# Fitting a helical minibinder to a BRCT domain-containing protein

A phenylalanine projects from a helix of our target, a BRCT domain-containing protein from Pseudomonadota, offering a flat, nonpolar face among charged neighbours. A 74-residue minibinder lies across this site. All structures and outcomes here are computed, so statements about binding are predictions with no measured affinities behind them.

Target: MVANKFAVLYATQHRLDTRAMQTLLGICTGIAVDDHINDKEIVFLKTWLNENSSVAEYWPGSSIAARIDTILADGIITQEEKEDLLSLLRDITGNNFSETGAAAPDAPAPPIDDDPSIYFRNMLFCFTGRFFYGTRPACERVILNMGGMAVDNVSKKLNYLVIGALIEPSWAHTTYGRKIESAMKHKEAGSEISIVSEQQWTQAVADCARRN

Starting binder: DREEREEREYREFGIEFMKAIRAFLRELDKNGDMDEDEAFKIMEKKMKQFRDNFGGFYEEARREFLRFFDIWFQ

Co-folded model of the target and the binder:
Amino acid sequence: MVANKFAVLYATQHRLDTRAMQTLLGICTGIAVDDHINDKEIVFLKTWLNENSSVAEYWPGSSIAARIDTILADGIITQEEKEDLLSLLRDITGNNFSETGAAAPDAPAPPIDDDPSIYFRNMLFCFTGRFFYGTRPACERVILNMGGMAVDNVSKKLNYLVIGALIEPSWAHTTYGRKIESAMKHKEAGSEISIVSEQQWTQAVADCARRN
Amino acid sequence: DREEREEREYREFGIEFMKAIRAFLRELDKNGDMDEDEAFKIMEKKMKQFRDNFGGFYEEARREFLRFFDIWFQ
């Protein structure tokens, strides 16, 4: 394995993605500041994402790009679609968005596996928290389409617990949610459960789609 | 620390760039009969103002503004 060369490539790409990602967050902040978005601003955001594919092809930028593509698909932009897009932009720029799964900037992150191997076929997935990627049913459809199963509860048979990036402030009173604590207890008892973030899960989904 | 400063710099660039775009769009809205040459002059004025305050980002901002401008006037 060419680990050193591979690590250098990842480090370089990470720095470029961080710059573009921060620019995207600035643009989204600038759009959302007036609680209003017009058609021209949506076209601008689409144009920018098209020129910044490294951000637009991966979560969380890809979720914004997909929403814009849906809005523009039929040539008619409704007020409901504008309000939905504004909500999405507020989510990614707001205090509740956490790539690490931590409830607050200073709070300890949940015990997310550093470098998980995420497989889908015949695997059991449980989702906890709110997801920037989409609704709970949308996340569950992804799992089903890839040959896995979504379950509502943590058990010793669970393979993956996926933590949403949109952290509820109410979680600050309990260091972790009940599903996270249950998964931790099962892991201590010997279960093979992997606790993963929304970012790691969506990356694995994207990687699998590219290979097929 | 340096990484945090750089991240803040790019986020601020994004905010200020979007402000420049919004100001351009407001000028277009004020004069609905504005032709492409007049709009281009306004775009150049906004980019000059942006260059004075954010010179390190000027080439990137101008490139993206021109792509948006071209789409707008097609």

That ring, target Phe44, touches the binder's first and third helices. Each variant below is compared with the parent sequence, the best design up to that point. Substituted residues always belong to the binder, and the residues they touch to the target.

## Along the first helix

What happens with alanine in place of Ile21, which rests on target Phe44?

Prediction: binding is about the same, and the parent sequence stays. Ala21 makes no lasting contact, suggesting that this position's share of Phe44 is dispensable.

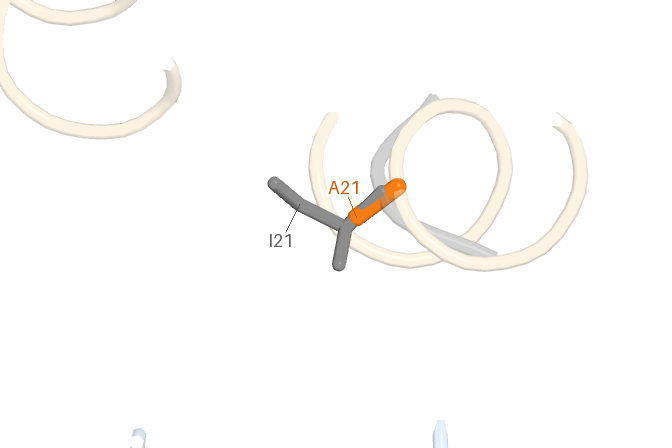
Alanine in place of Ile21, with the old side chain gray and the new one orange; target residues, blue in close-ups, are too distant to appear here. Here and below, any dashes link polar atoms that lie close in one sampled model; some don't hold up in repeat predictions, and the text doesn't count them.

What about serine in place of Tyr10, whose ring lies against target Arg19?

Prediction: this variant binds more weakly. Ser10 touches Arg19 and Gln22, and the salt bridge to Arg19 passes from binder Glu6 to Glu60. A small hydroxyl probably cannot replace the broad surface a ring offers arginine.

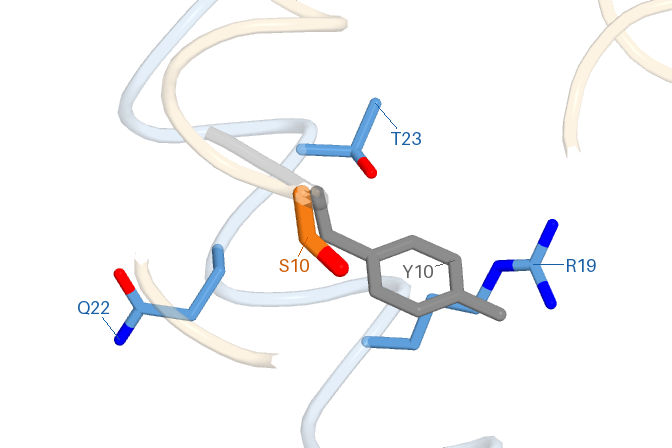
Serine in place of Tyr10, with target Arg19, Gln22 and Thr23.

Binder Met18 reaches target Ile27, Gly30, Ile31, Glu41 and Phe44. How does asparagine fare in its place?

Prediction: it underperforms in silico. Asn18 keeps only Ile27. This largely nonpolar patch seems to suit a long, flexible hydrophobic chain better than a short amide.

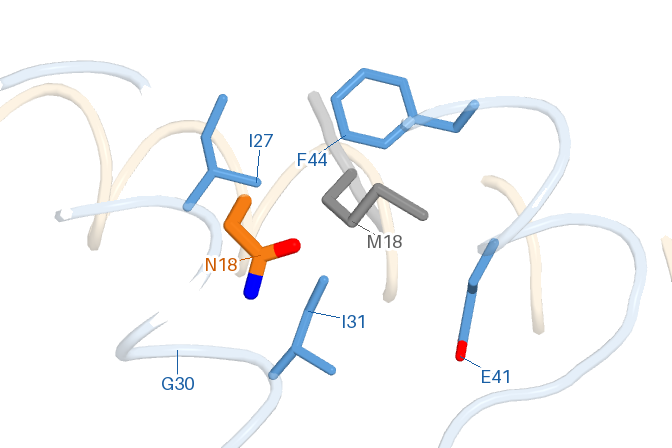
Asparagine in place of Met18, with target Ile27, Gly30, Ile31, Glu41 and Phe44.

And leucine in place of Glu7, which touches target Thr18 and Gln22?

Prediction: the variant binds more tightly and becomes the parent sequence. Leu7 keeps both partners and adds Asp17 and Arg19. Even polar residues have carbon-rich stretches, and leucine probably covers these without the cost of stripping water from a carboxylate.

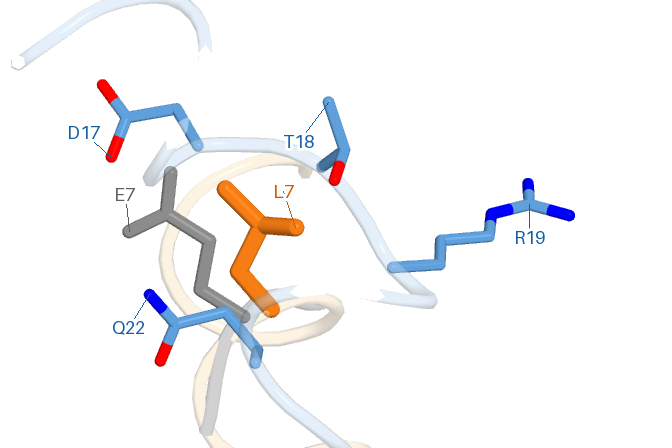
Leucine in place of Glu7, with target Asp17, Thr18, Arg19 and Gln22.

## Across the first and third helices

Binder Gly14 grazes target Thr23, Gly26 and Ile27. Arg22 forms salt bridges with Asp34 and Glu41, and Ile71 meets Lys40, Val43 and Phe44. What follows from leucine in place of Gly14, valine in place of Arg22 and serine in place of Ile71?

Prediction: binding is far weaker, and the binder cannot be placed reliably. Crowding at position 14, lost charge pairing and lost packing are all plausible, but cannot be separated.

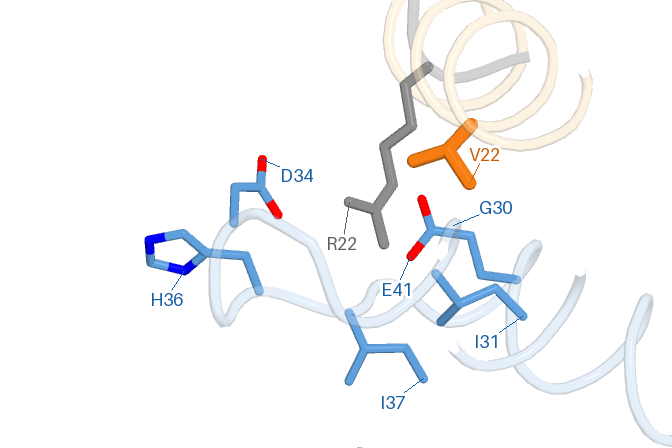
Valine in place of Arg22, with target Ile31, Asp34, His36 and Glu41.

Binder Tyr10 leans on target Arg19; Arg11 meets Gln22, Leu25 and Glu99; Arg67 meets Phe44, Thr47 and Glu51. What of glutamate in place of Tyr10, histidine in place of Arg11 and isoleucine in place of Arg67?

Prediction: the combination underperforms by a wide margin. Glu10 pairs with Arg19 and hydrogen-bonds to Thr23, His11 touches Gln22, Leu25 and Gly26, and Ile67 keeps only Phe44. The new polar bonds may not repay the loss of the tyrosine ring and both arginines' salt bridges.

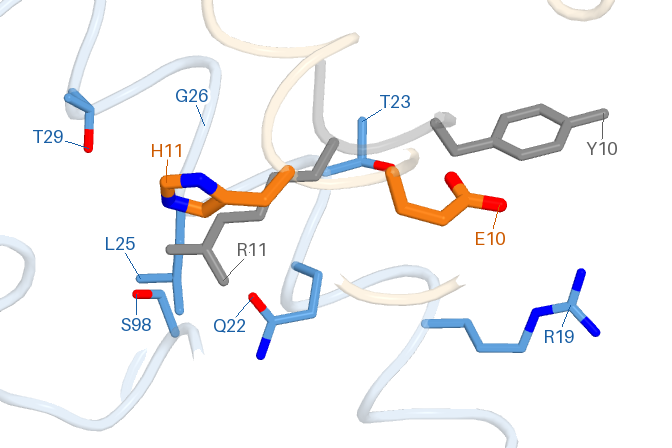
Histidine in place of Arg11 and glutamate in place of Tyr10, with target Arg19, Gln22, Thr23 and Leu25.

Binder Glu4 and Phe73 have no steady partners, while Arg11 touches target Gln22 and Leu25 and pairs with Glu99. What do you expect from serine in place of Glu4, tyrosine in place of Arg11 and tyrosine in place of Phe73?

Prediction: this variant outperforms the parent sequence, and all three substitutions are carried forward. Tyr11 lies over Gln22, Leu25 and Gly26 and hydrogen-bonds to Thr29, while binder Glu12 gains a salt bridge to target Arg130. Glycine leaves room on a helix for a ring, and Ser4 and Tyr73 make no steady contact, so Tyr11 is the likeliest contributor, though it is not tested alone.

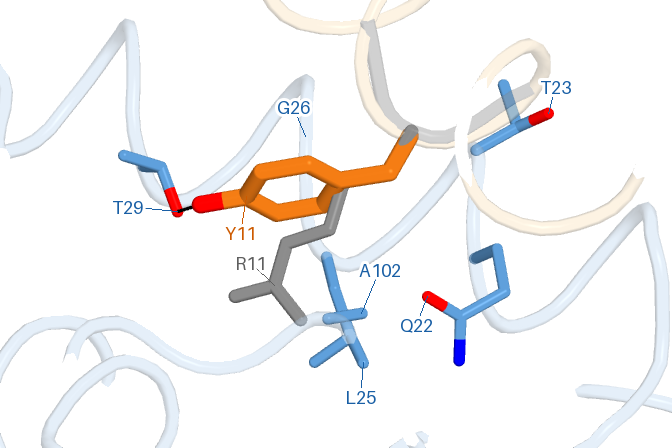
Tyrosine in place of Arg11, with target Gln22, Leu25, Gly26 and Thr29.

Binder Tyr10 still rests on target Arg19, with a backbone hydrogen bond to Thr23. What does arginine in place of Tyr10 do?

Prediction: binding is much weaker. Arg10 touches Arg19, but the binder shifts and its Ile71 leaves target Lys40. Losing the ring probably matters, and neighbouring positive charges may add to the cost.

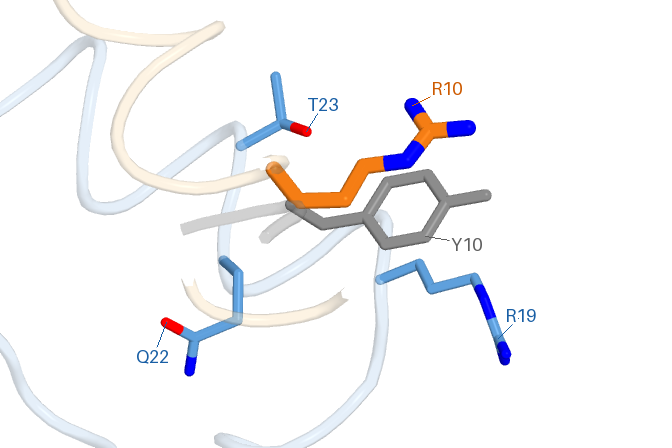
Arginine in place of Tyr10, with target Arg19, Gln22 and Thr23.

Binder Arg22 pairs with target Asp34 and Glu41, hydrogen-bonds to the backbone of Ile31 and His36, and touches Phe132. How does lysine in place of Arg22 compare?

Prediction: it is about level, so arginine stays. Lys22 reproduces those salt bridges and hydrogen bonds, suggesting that what counts is a positive charge on a long arm.

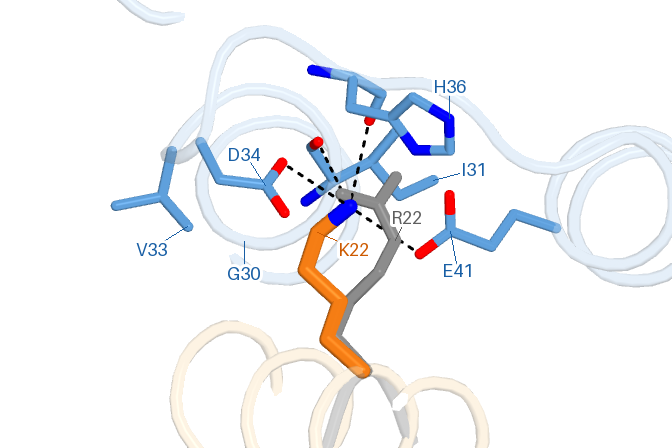
Lysine in place of Arg22, with target Ile31, Asp34, His36 and Glu41.

Binder Ser4 has no steady partner, Tyr10 meets target Arg19 and Thr23, and Glu64 touches Phe44. What about aspartate in place of Ser4, arginine in place of Tyr10 and isoleucine in place of Glu64?

Prediction: the variant binds far more weakly. Arg10 hydrogen-bonds to Thr23, Ile64 meets Trp48 and Glu51, and Asp4 stays free. Arg10 is very costly alone, so it could explain this result.

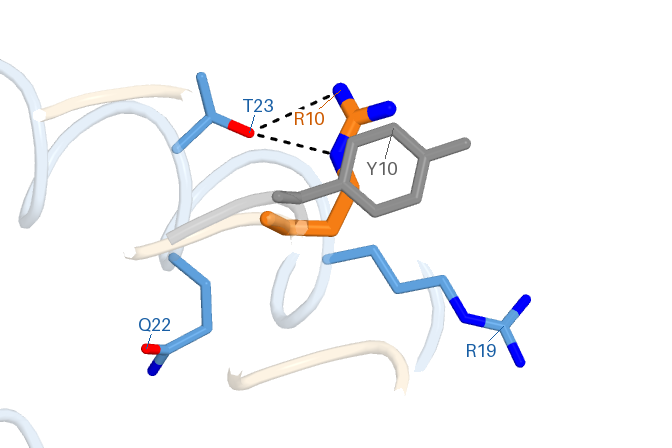
Arginine in place of Tyr10 in this combination, with target Arg19, Gln22 and Thr23.

Binder Tyr10 covers target Arg19, Gly14 skims Thr23, Gly26 and Ile27, and Ile15 sits on Gly26 and Thr29. What comes of tryptophan in place of Tyr10, serine in place of Gly14 and threonine in place of Ile15?

Prediction: it underperforms heavily in silico. Trp10 hydrogen-bonds to Thr23 and the Arg19 backbone, Thr15 bonds to the Gly26 backbone, and Ser14 presses on Thr23 and Gly26. Yet the binder shifts, and its Phe13 leaves Thr23. Extra bulk or polarity may spoil a close fit despite the new bonds.

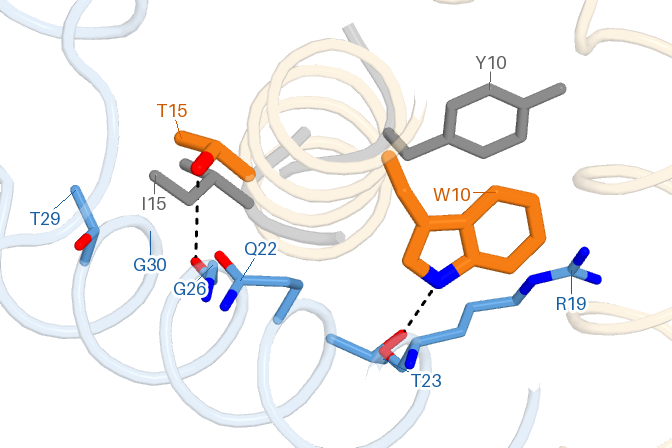
Threonine in place of Ile15 and tryptophan in place of Tyr10, with target Arg19, Thr23, Gly26 and Thr29.

## Behind the interface

What about arginine in place of Met43, a second-helix residue with no steady target contact?

Prediction: binding is far weaker. Arg43 makes no steady contact either, but the binder moves and loses its salt bridge to target Arg130. Direct contacts do not explain this; perhaps the charge disturbs packing among the binder's own helices.

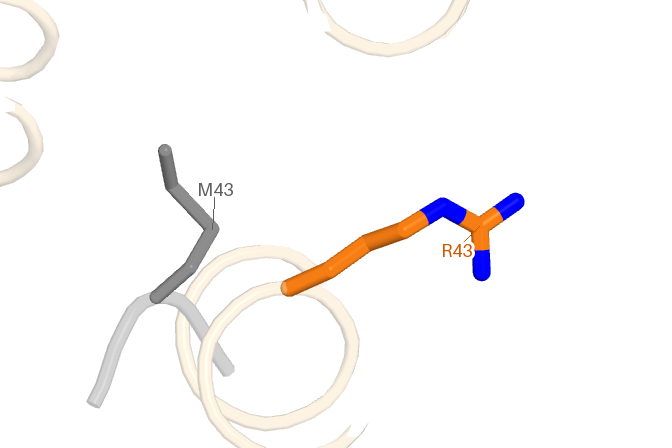
Arginine in place of Met43, with no target residue near enough to draw.

## The helices facing target Arg19 and Phe44

How does histidine in place of Tyr10, the partner of target Arg19 and Thr23, turn out?

Prediction: the variant binds much more weakly. His10 keeps both contacts, though the binder shifts and its Ile71 leaves target Lys40. The local contacts offer no explanation; tyrosine's particular size and shape may help set the binder's orientation.

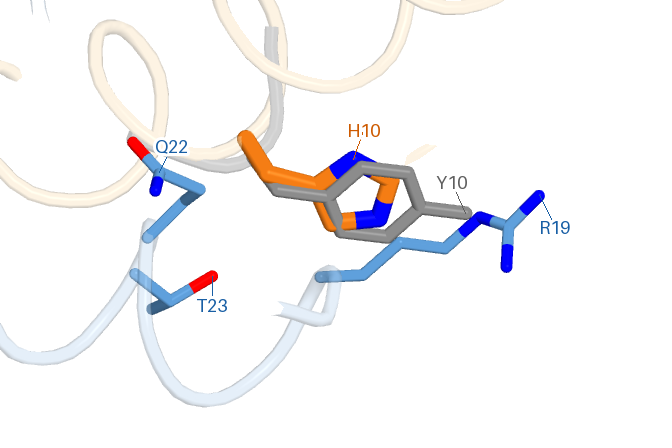
Histidine in place of Tyr10, with target Arg19, Gln22 and Thr23.

Binder Tyr11 meets target Gln22, Leu25, Gly26 and Thr29; Arg22 pairs with Asp34 and Glu41; Arg67 touches Phe44, Thr47 and Glu51. What happens with histidine in place of Tyr11, phenylalanine in place of Arg22 and glutamine in place of Arg67?

Prediction: it falls far below the parent sequence in silico. In a shifted pose, His11 keeps only Leu25 and Gly26, Phe22 touches Ile31, Glu41 and Phe44, and Gln67 just brushes Glu51. Lost salt bridges at position 22 are one likely cause among several.

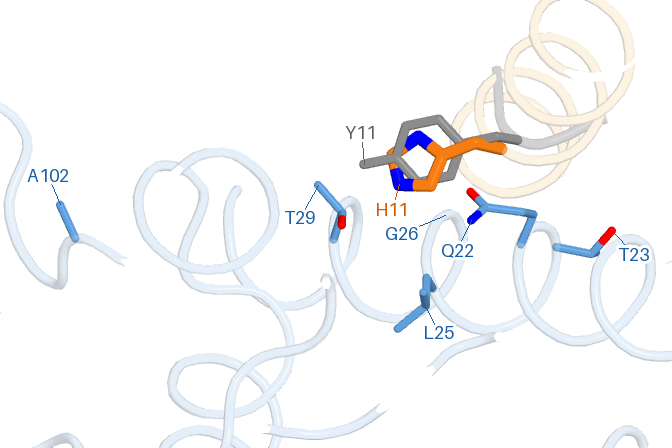
Histidine in place of Tyr11, with target Gln22, Leu25, Gly26 and Thr29.

Binder Glu64 touches target Phe44, Ile71 covers Lys40, Val43 and Phe44, and Gln74 grazes Lys40. What of isoleucine in place of Glu64, glutamate in place of Ile71 and leucine in place of Gln74?

Prediction: binding is weaker. The binder moves, with Ile64 on Trp48 and Glu51, Glu71 scarcely reaching Thr47, and Leu74 free. A carboxylate is probably a poor match for the nonpolar Val43 and Phe44.

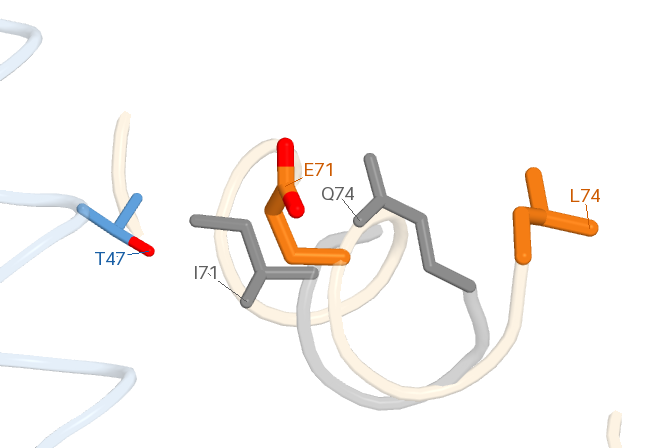
Glutamate in place of Ile71 and leucine in place of Gln74, with target Thr47.

Binder Leu7 touches target Asp17, Thr18, Arg19 and Gln22, while Arg67 and Ile71 share Phe44. What follows from methionine in place of Leu7, methionine in place of Arg67 and proline in place of Ile71?

Prediction: this variant binds far more weakly. The pose changes, Met7 keeps only Thr18 and Gln22, Met67 touches Glu51, and Pro71 has no steady partner. Proline may distort the helix, but all three positions lose packing.

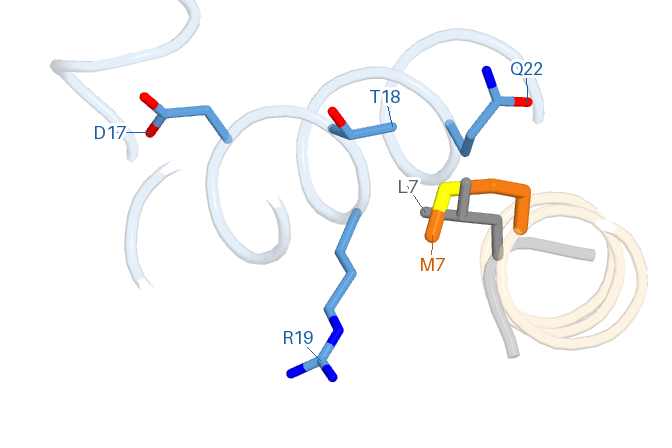
Methionine in place of Leu7, with target Asp17, Thr18, Arg19 and Gln22.

## The whole interface

The best design carries serine in place of Glu4, leucine in place of Glu7, and tyrosine in place of both Arg11 and Phe73. It is predicted to bind far more tightly than the starting binder, through a confidently modelled interface.

Final binder: DRESRELREYYEFGIEFMKAIRAFLRELDKNGDMDEDEAFKIMEKKMKQFRDNFGGFYEEARREFLRFFDIWYQ

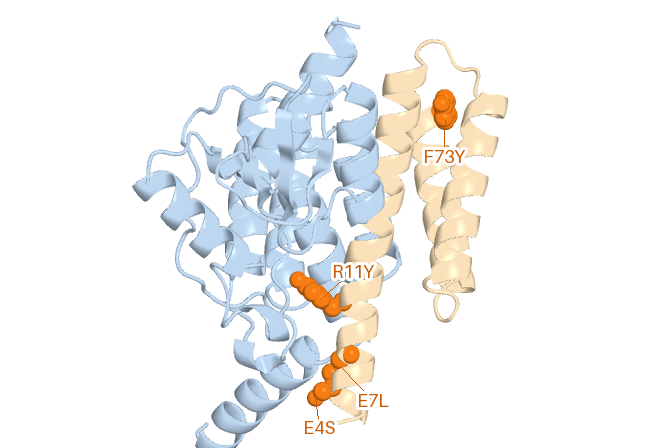
The final complex, with the target pale blue, the binder pale orange and the side chains that differ from the start as orange spheres.

So what does this target want? Along the binder's first helix, the predictions favor leucine at 7 against target Asp17 to Arg19, tyrosine at 10 on Arg19, and probably tyrosine at 11 over Gly26, reaching Thr29. Position 18 suits a long nonpolar chain against Ile27 and Ile31, and position 22 arginine or lysine for Asp34 and Glu41. Position 21 tolerates alanine. Evidence from combined substitutions, which is less certain, supports glycine at 14 and a hydrophobic residue at 71 beside target Val43 and Phe44.

The predictions disfavor replacing binder Tyr10, putting a short polar residue at 18, or putting arginine at 43, even though that position makes no steady target contact. Removing the charge at 22 and placing proline at 71 also look risky. New hydrogen bonds and salt bridges are no guarantee of stronger predicted binding when the surrounding packing changes with them.